Interviewer: The target is a bacterial DUF503 domain-containing protein: MNVGVLILILQIPGCSSLKEKRGRLKPLLSRLQKEFKLSAAEVDDHDIWGRTVVACALVSNNAQHTQSALQKVANWVEREWRDMQLEDAQIEII

The starting nanobody, numbered sequentially along its chain, is: QVQLVESGGGLVQVGGSLRLSCVVSGSTSNISIWGWYRQAPGKRREMVADITRRGKTLYAGSVKGRFTISRDNAKKTSYLQMNNVKPEDTGVYYCRLSGFRSYWGQGTQVTVSS

This is the structural model for those sequences.
Amino acid sequence: MNVGVLILILQIPGCSSLKEKRGRLKPLLSRLQKEFKLSAAEVDDHDIWGRTVVACALVSNNAQHTQSALQKVANWVEREWRDMQLEDAQIEII
Amino acid sequence: QVQLVESGGGLVQVGGSLRLSCVVSGSTSNISIWGWYRQAPGKRREMVADITRRGKTLYAGSVKGRFTISRDNAKKTSYLQMNNVKPEDTGVYYCRLSGFRSYWGQGTQVTVSS
């Protein structure tokens, strides 16, 4: 059994309040959960307006498949989620 | 295991300069963000500055233009250059690494006196 974790570090250009950040973050979290059927939440930088740290998690029995699936998520975020800028993505298999 | 050691804190006069250093030891293969936080007495710990793996910096509004963060990946060291310091800069300054895991230093005291 493997747990795959994807950490996404995303810049939020022009964000000037926590209320605005939450409004931009909720659609991203919802889309990640629905599109990729994974668990997703903000896990750090809760009080920083211009950046968010999001974790995504999958359970599997195939580490290589999980790695590939999470890489596709990271690529999708970078290509499709233009509201934010992907600064870094890290994948860990536990 | 990962250890963070801050140095360079101390007493500095208003308008003066001080340079803080944070040295990391141990296995640190996935450091995404290297940051400095501070806490004044009776206040919450607040972000001061950080720098990403790719070198993108973020500063609190209260220090922008006065403080400069840098990192030297070969030396596993982050620097916070504090210029034109003000009384409100007084506090304990903490180094932080974040990414998959988060690590904090022990803190170094900075006291700005007139």
């Amino acid at each position: 059994m493997n747990v795959g974790v994807l950490i996404l570090i995303l810049q939020i250009p022009g964000c000037s309040s926590l209320k605005e950040k939450r409004g931009r973050l909720k659609p991203l979290l919802s889309r990640l959960q629905k599109e990729f059927k994974l668990s997703a939440a903000e896990v750090d930088d809760h009080d920083i307006w211009g950046r968010t740290v999001v974790a995504c998690a999958l359970v599997s029995n195939n580490a290589q498949h999980t790695q590939s699936a999470l890489q596709k998520v990271a690529n999708w975020v970078e290509r499709e989620w233009r509201d934010m800028q992907l600064e870094d993505a890290q994948i860990e298999i536990i | 295991q990962v250890q963070l050691v801050e140095s360079g804190g101390g007493l500095v006069q208003v308008g003066g300069s001080l340079r803080l250093s944070c040295v990391v030891s141990g296995s640190t293969s996935n450091i995404s963000i290297w940051g400095w936080y501070r806490q004044a007495p009776g206040k919450r710990r607040e972000m001061v500055a950080d720098i990403t793996r790719r070198g993108k910096t973020l500063y609190a509004g209260s220090v922008k233009g006065r403080f400069t963060i840098s990192r030297d990946n070969a030396k596993k060291t982050s620097y916070l250059q504090m210029n034109n310091v003000k009384p409100e800069d007084t506090g304990v300054y903490y180094c932080r690494l974040s990414g998959f895991r988060s690590y904090w230093g022990q803190g170094t005291q900075v006291t700005v006196s007139s």

Designer: Every structure and binding outcome here is computed rather than measured.

Interviewer: The first candidate is D50M in CDR2, where the aspartate forms a salt bridge with target R51. What's the predicted effect on binding?

Designer: Negative, strongly. No reliable bound arrangement emerges, perhaps because methionine offers the arginine no good polar partner.

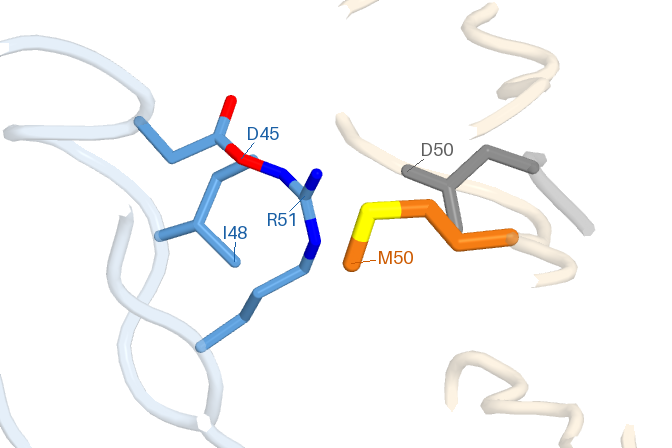
D50M beside target D45, I48 and R51, with the old side chain gray, the new one orange and target residues blue. Each close-up shows one of several predicted models, with close polar atoms joined by dashes; the description keeps to bonds found in a majority of the models.

Interviewer: In CDR1, I33 rests against target I9 and R51. In CDR3, F100 touches target V5, E92 and I94, with a backbone hydrogen bond to Q90. Does I33V+F100Y affect binding?

Designer: It seems to: predicted binding weakens sharply. The binder's placement becomes uncertain, and neither edit can be blamed alone.

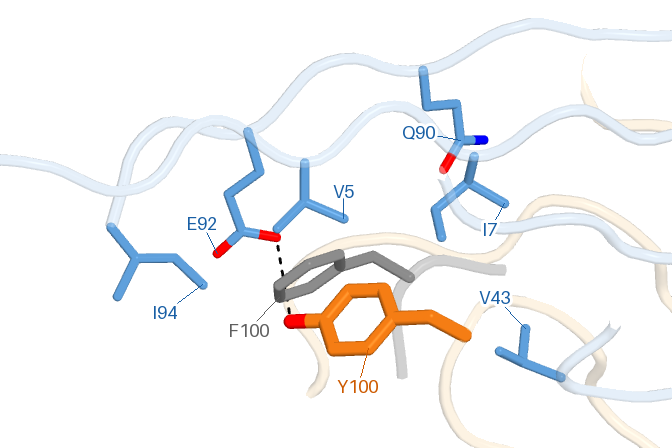
F100Y with target V5, Q90, E92 and I94.

Interviewer: D50Y puts an aromatic ring in place of the aspartate paired with target R51. Does complementarity improve?

Designer: No, modelled binding is far worse, with no dependable pose. Tyrosine can hydrogen-bond but may be too bulky here.

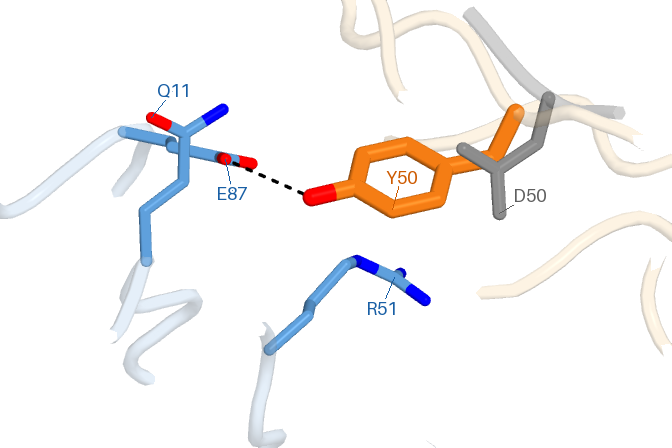
D50Y with target Q11, R51 and E87.

Interviewer: L58 in CDR2 leans on target R51, and R96 in CDR3 salt-bridges target D44. Characterise L58P+R96Y.

Designer: Unfavourable: predicted binding suffers, and the new contacts are uncertain. Proline might distort the backbone, or the lost charge might matter.

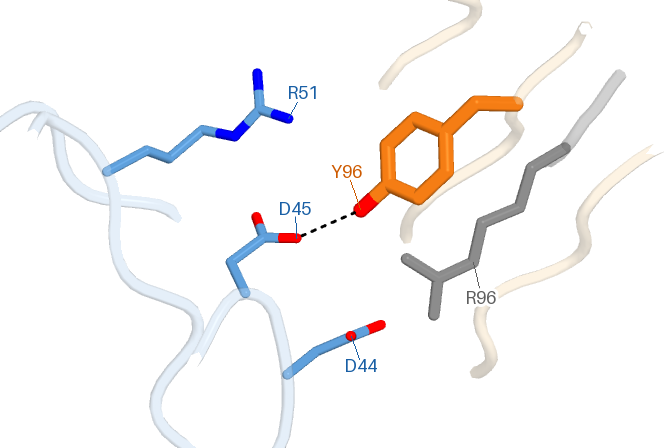
R96Y with target D44, D45 and R51.

Interviewer: What's the effect of L58E, making that leucine against target R51 an acid?

Designer: Negative, in the prediction. No convincing complex forms despite the opposite charges, so nonpolar contact may suit this spot better.

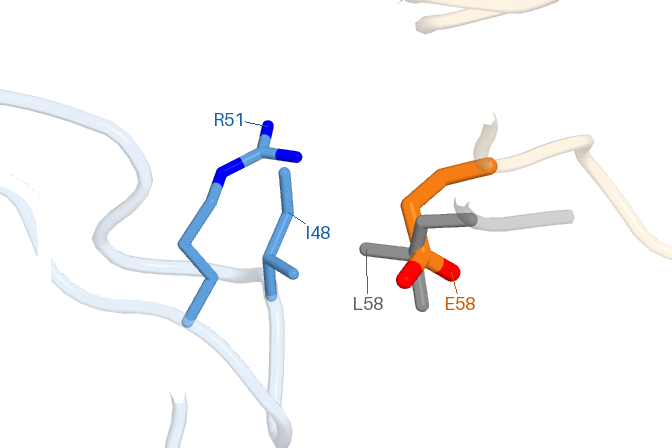
L58E with target I48 and R51.

Interviewer: Tell me whether I33K, replacing the isoleucine against target I9 and R51, affects binding.

Designer: It seems to: predicted binding improves, making this the incumbent. Lysine keeps both contacts and adds salt bridges to target D44 and D45. These probably outweigh its closeness to positive R51 and losses elsewhere, including binder M47's contact with target I48.

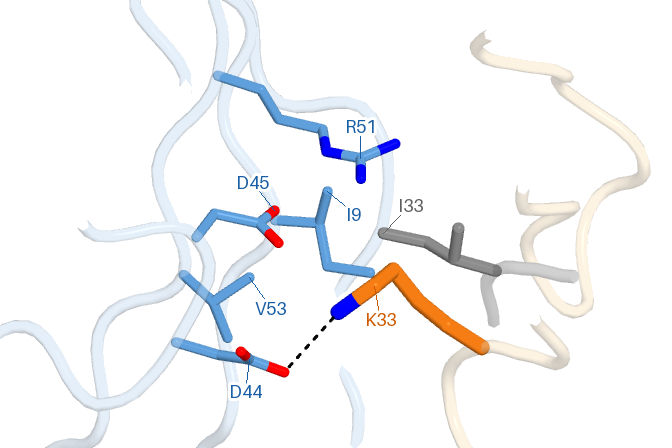
I33K with target I9, D44, D45 and R51.

Interviewer: Next door in CDR1, S32 hydrogen-bonds to target Q90. Does S32Y improve the fit?

Designer: Yes, modelled binding improves, and the edit is kept. The ring lies on target I7, I9 and V53, displacing binder K33 from I9, and the tyrosine hydrogen-bonds to target D44. It likely suits a hydrophobic strand surface with an acidic edge.

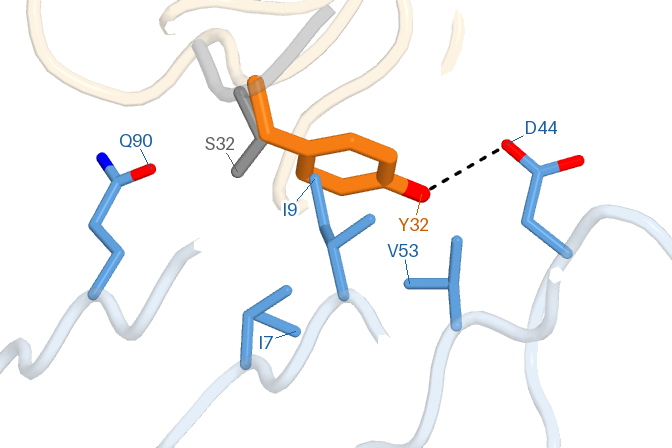
S32Y with target I7, I9, D44, V53 and Q90.

Interviewer: Characterise Y32F+D50F, which changes that tyrosine and the aspartate lying by target R51 and D45.

Designer: Very unfavourable for predicted binding. F32 keeps the hydrophobic contacts but loses the bond to target D44, while F50 touches target R51 without a salt bridge. Either polar loss could be responsible.

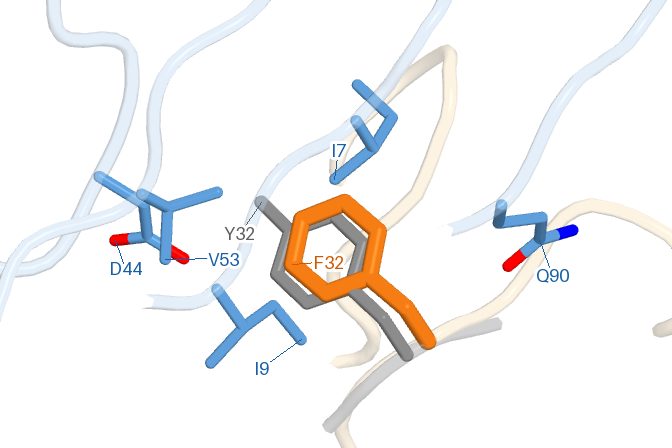
Y32F with target I7, I9, D44 and V53.

Interviewer: In CDR2, R53 and R54 both salt-bridge target D88, and R54 also presses against E87 and D88. What's the effect of R53L+R54S?

Designer: Negative, as computed. L53 touches target Q90, and S54 contacts target D88 with a backbone hydrogen bond. That probably cannot replace two positive charges facing an acidic patch.

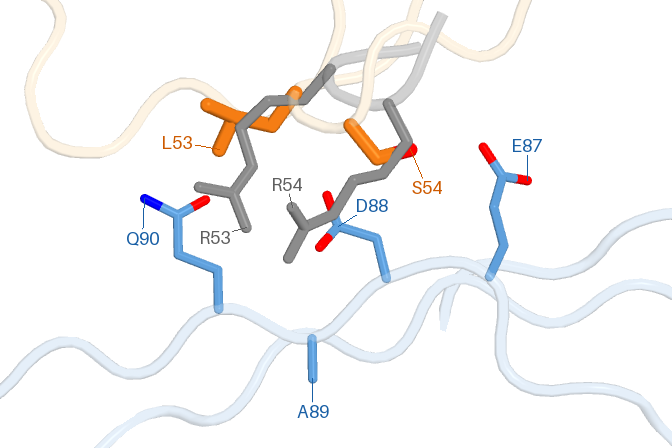
R53L+R54S with target E87, D88, A89 and Q90.

Interviewer: Y32 covers target I7, I9 and V53 and bonds to D44, while binder F100 now touches only target V5. Does Y32W+F100W affect binding?

Designer: Apparently: predicted binding weakens greatly. W32 adds target V43 but loses the D44 bond, and W100 adds target E92 and I94. Meanwhile, binder T52 loses target E87, and binder R53 its bridge to target D88. The larger rings may shift CDR2 out of place.

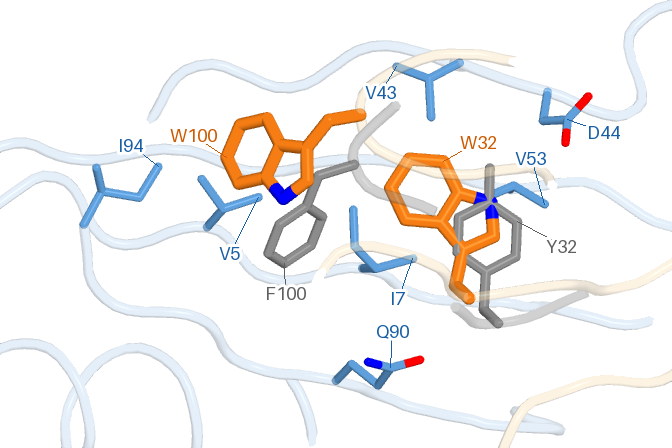
Y32W+F100W with target V5, I7, V43, D44, V53 and I94.

Interviewer: S29 in CDR1 has a backbone hydrogen bond to target Q90. Does S29L improve complementarity?

Designer: No, expected binding is about the same, so the incumbent stays. Leucine only grazes target E92, and binder I31 takes over the bond to Q90, which may compensate.

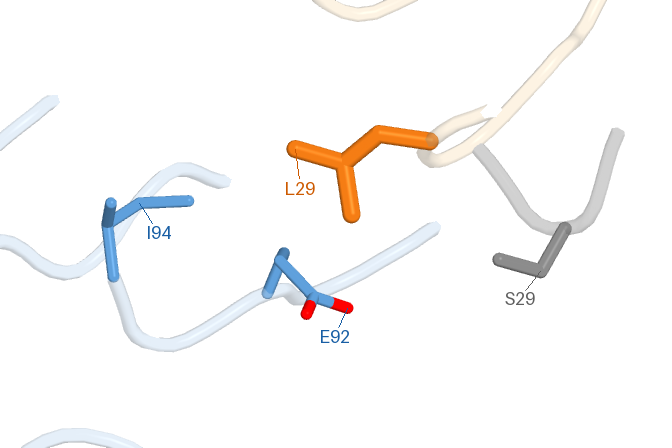
S29L near target E92 and I94, with the old binder overlaid on the new pose.

Interviewer: K56 in CDR2 contacts target E87, and binder F100 sits on target V5. Characterise K56S+F100I.

Designer: Favourable: predicted binding improves, and both edits carry forward. S56 brushes target Q11, R51 and E87, while I100 meets target V5 and E92. Binder R96 and S98 lose their links to target D44. Smaller side chains may settle more easily, but the contacts don't clearly explain the gain or credit either edit.

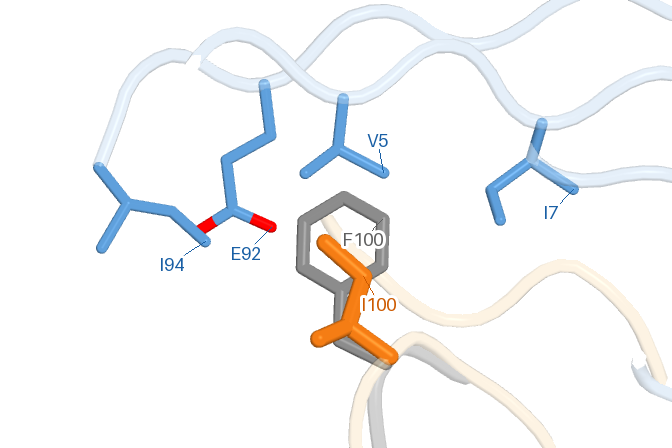
F100I with target V5, I7, E92 and I94.

Interviewer: S102 in CDR3 has no lasting target contact. What does S102A do?

Designer: Neutral is the prediction, so the incumbent stands. Alanine also makes no lasting contact, though binder R96 regains its bridge to target D44.

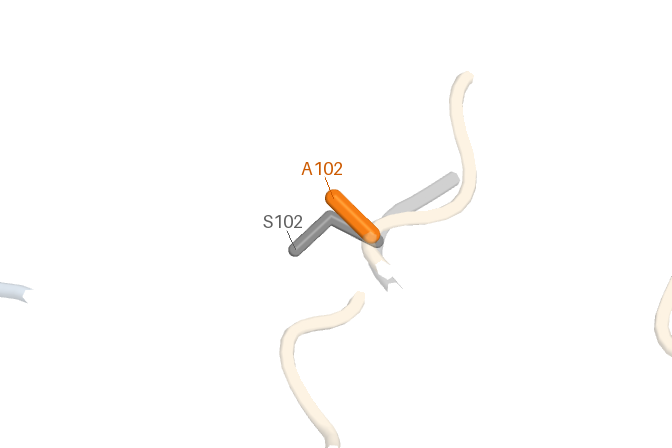
S102A, with no target residue near enough to draw.

Interviewer: G99, also in CDR3, likewise lacks a stable contact. Tell me whether G99S affects binding.

Designer: It seems to: modelled binding improves, giving a new incumbent. Serine doesn't engage the target itself, but binder R96 and S98 both reconnect with target D44, and the backbone bond to target Q90 passes from binder S29 to I31. Replacing flexible glycine may steady the loop.

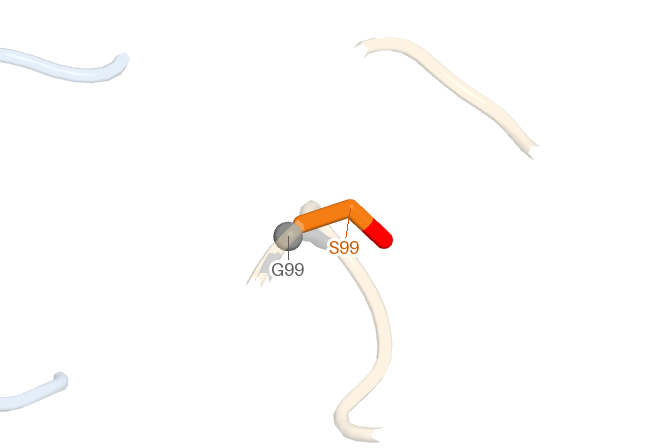
G99S, with no target residue near enough to draw.

Interviewer: Y32S restores serine where tyrosine engages target I7, I9, V53 and D44. Does the fit improve?

Designer: No, predicted binding worsens. Serine merely skims target I7, I9 and Q90, probably leaving the hydrophobic patch poorly covered. Binder S56 and S98 also lose hydrogen bonds to the target.

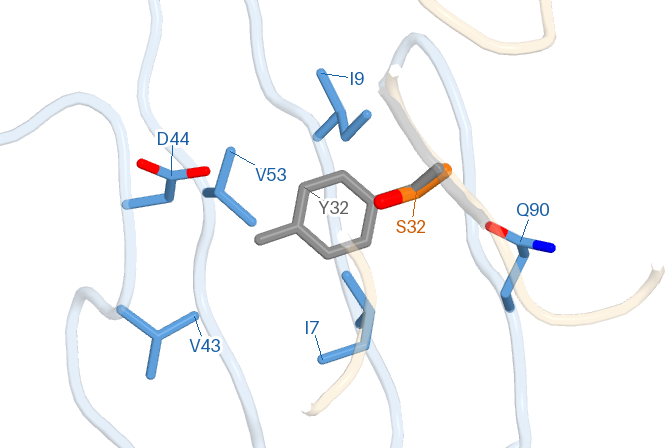
Y32S with target I7, I9, D44, V53 and Q90.

Interviewer: Binder D50 still bridges target R51 but lies near the target's negative D45. Characterise D50N.

Designer: Neutral: computed binding is essentially unaltered, and D50 stays. Asparagine hydrogen-bonds to target R51, and binder T52 gains contact there, while binder R96 loses its salt bridge. In this background, a small polar group seems sufficient, perhaps helped by less repulsion from D45.

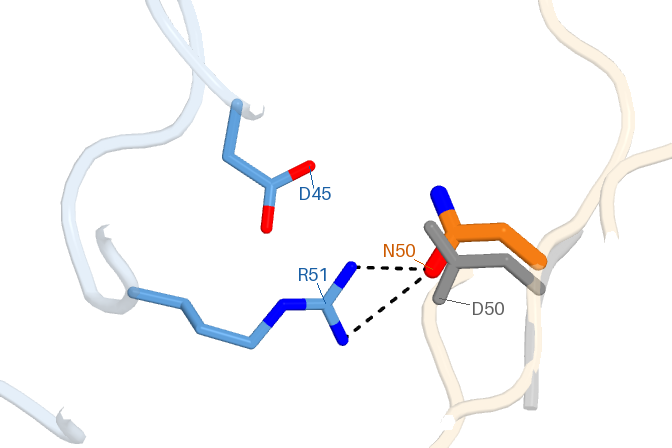
D50N with target D45 and R51.

Interviewer: What's the effect of Y32I, swapping the ring on target I7, I9 and V53, and its bond to D44, for a branched hydrophobe?

Designer: Negative, by prediction. Isoleucine retains target I7 and I9 but misses V53 and D44, and binder S98 loses its bond to D44 too. Hydrophobicity without tyrosine's reach and hydroxyl appears insufficient.

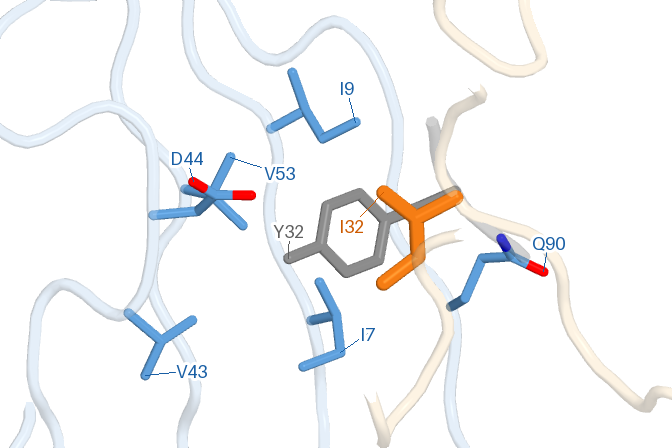
Y32I with target I7, I9, D44 and V53.

Interviewer: Which design is best overall?

Designer: The one carrying S32Y+I33K+K56S+G99S+F100I, with a confidently modelled interface and far better predicted binding than the start: QVQLVESGGGLVQVGGSLRLSCVVSGSTSNIYKWGWYRQAPGKRREMVADITRRGSTLYAGSVKGRFTISRDNAKKTSYLQMNNVKPEDTGVYYCRLSSIRSYWGQGTQVTVSS

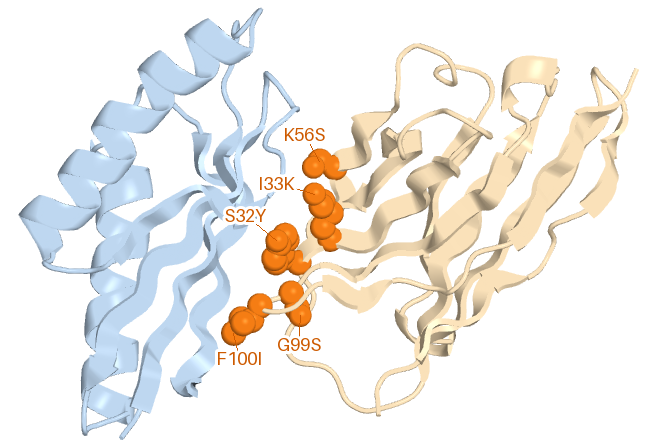
The final complex, with the target pale blue, the binder pale orange and side chains differing from the start as orange spheres.

Interviewer: What does this target want from a binder?

Designer: The predictions favor covering its hydrophobic strands while pairing with the charges around them. In CDR1, that means tyrosine at 32, spanning target I7, I9 and V53 and bonding to D44, and lysine at 33 for target D44 and D45.

In CDR2, they favor aspartate or asparagine at 50 for target R51, keeping the arginine pair at 53 and 54 for target D88, and leucine at 58 against target I48 and R51. In CDR3, serine at 99 may position R96 and S98 toward target D44. Isoleucine at 100 rests on target V5 and I94 in the final model, though its benefit is seen only alongside K56S.

They argue against large, mostly nonpolar residues at binder position 50, serine or isoleucine at 32, glutamate at 58, and tryptophans at 32 and 100 together.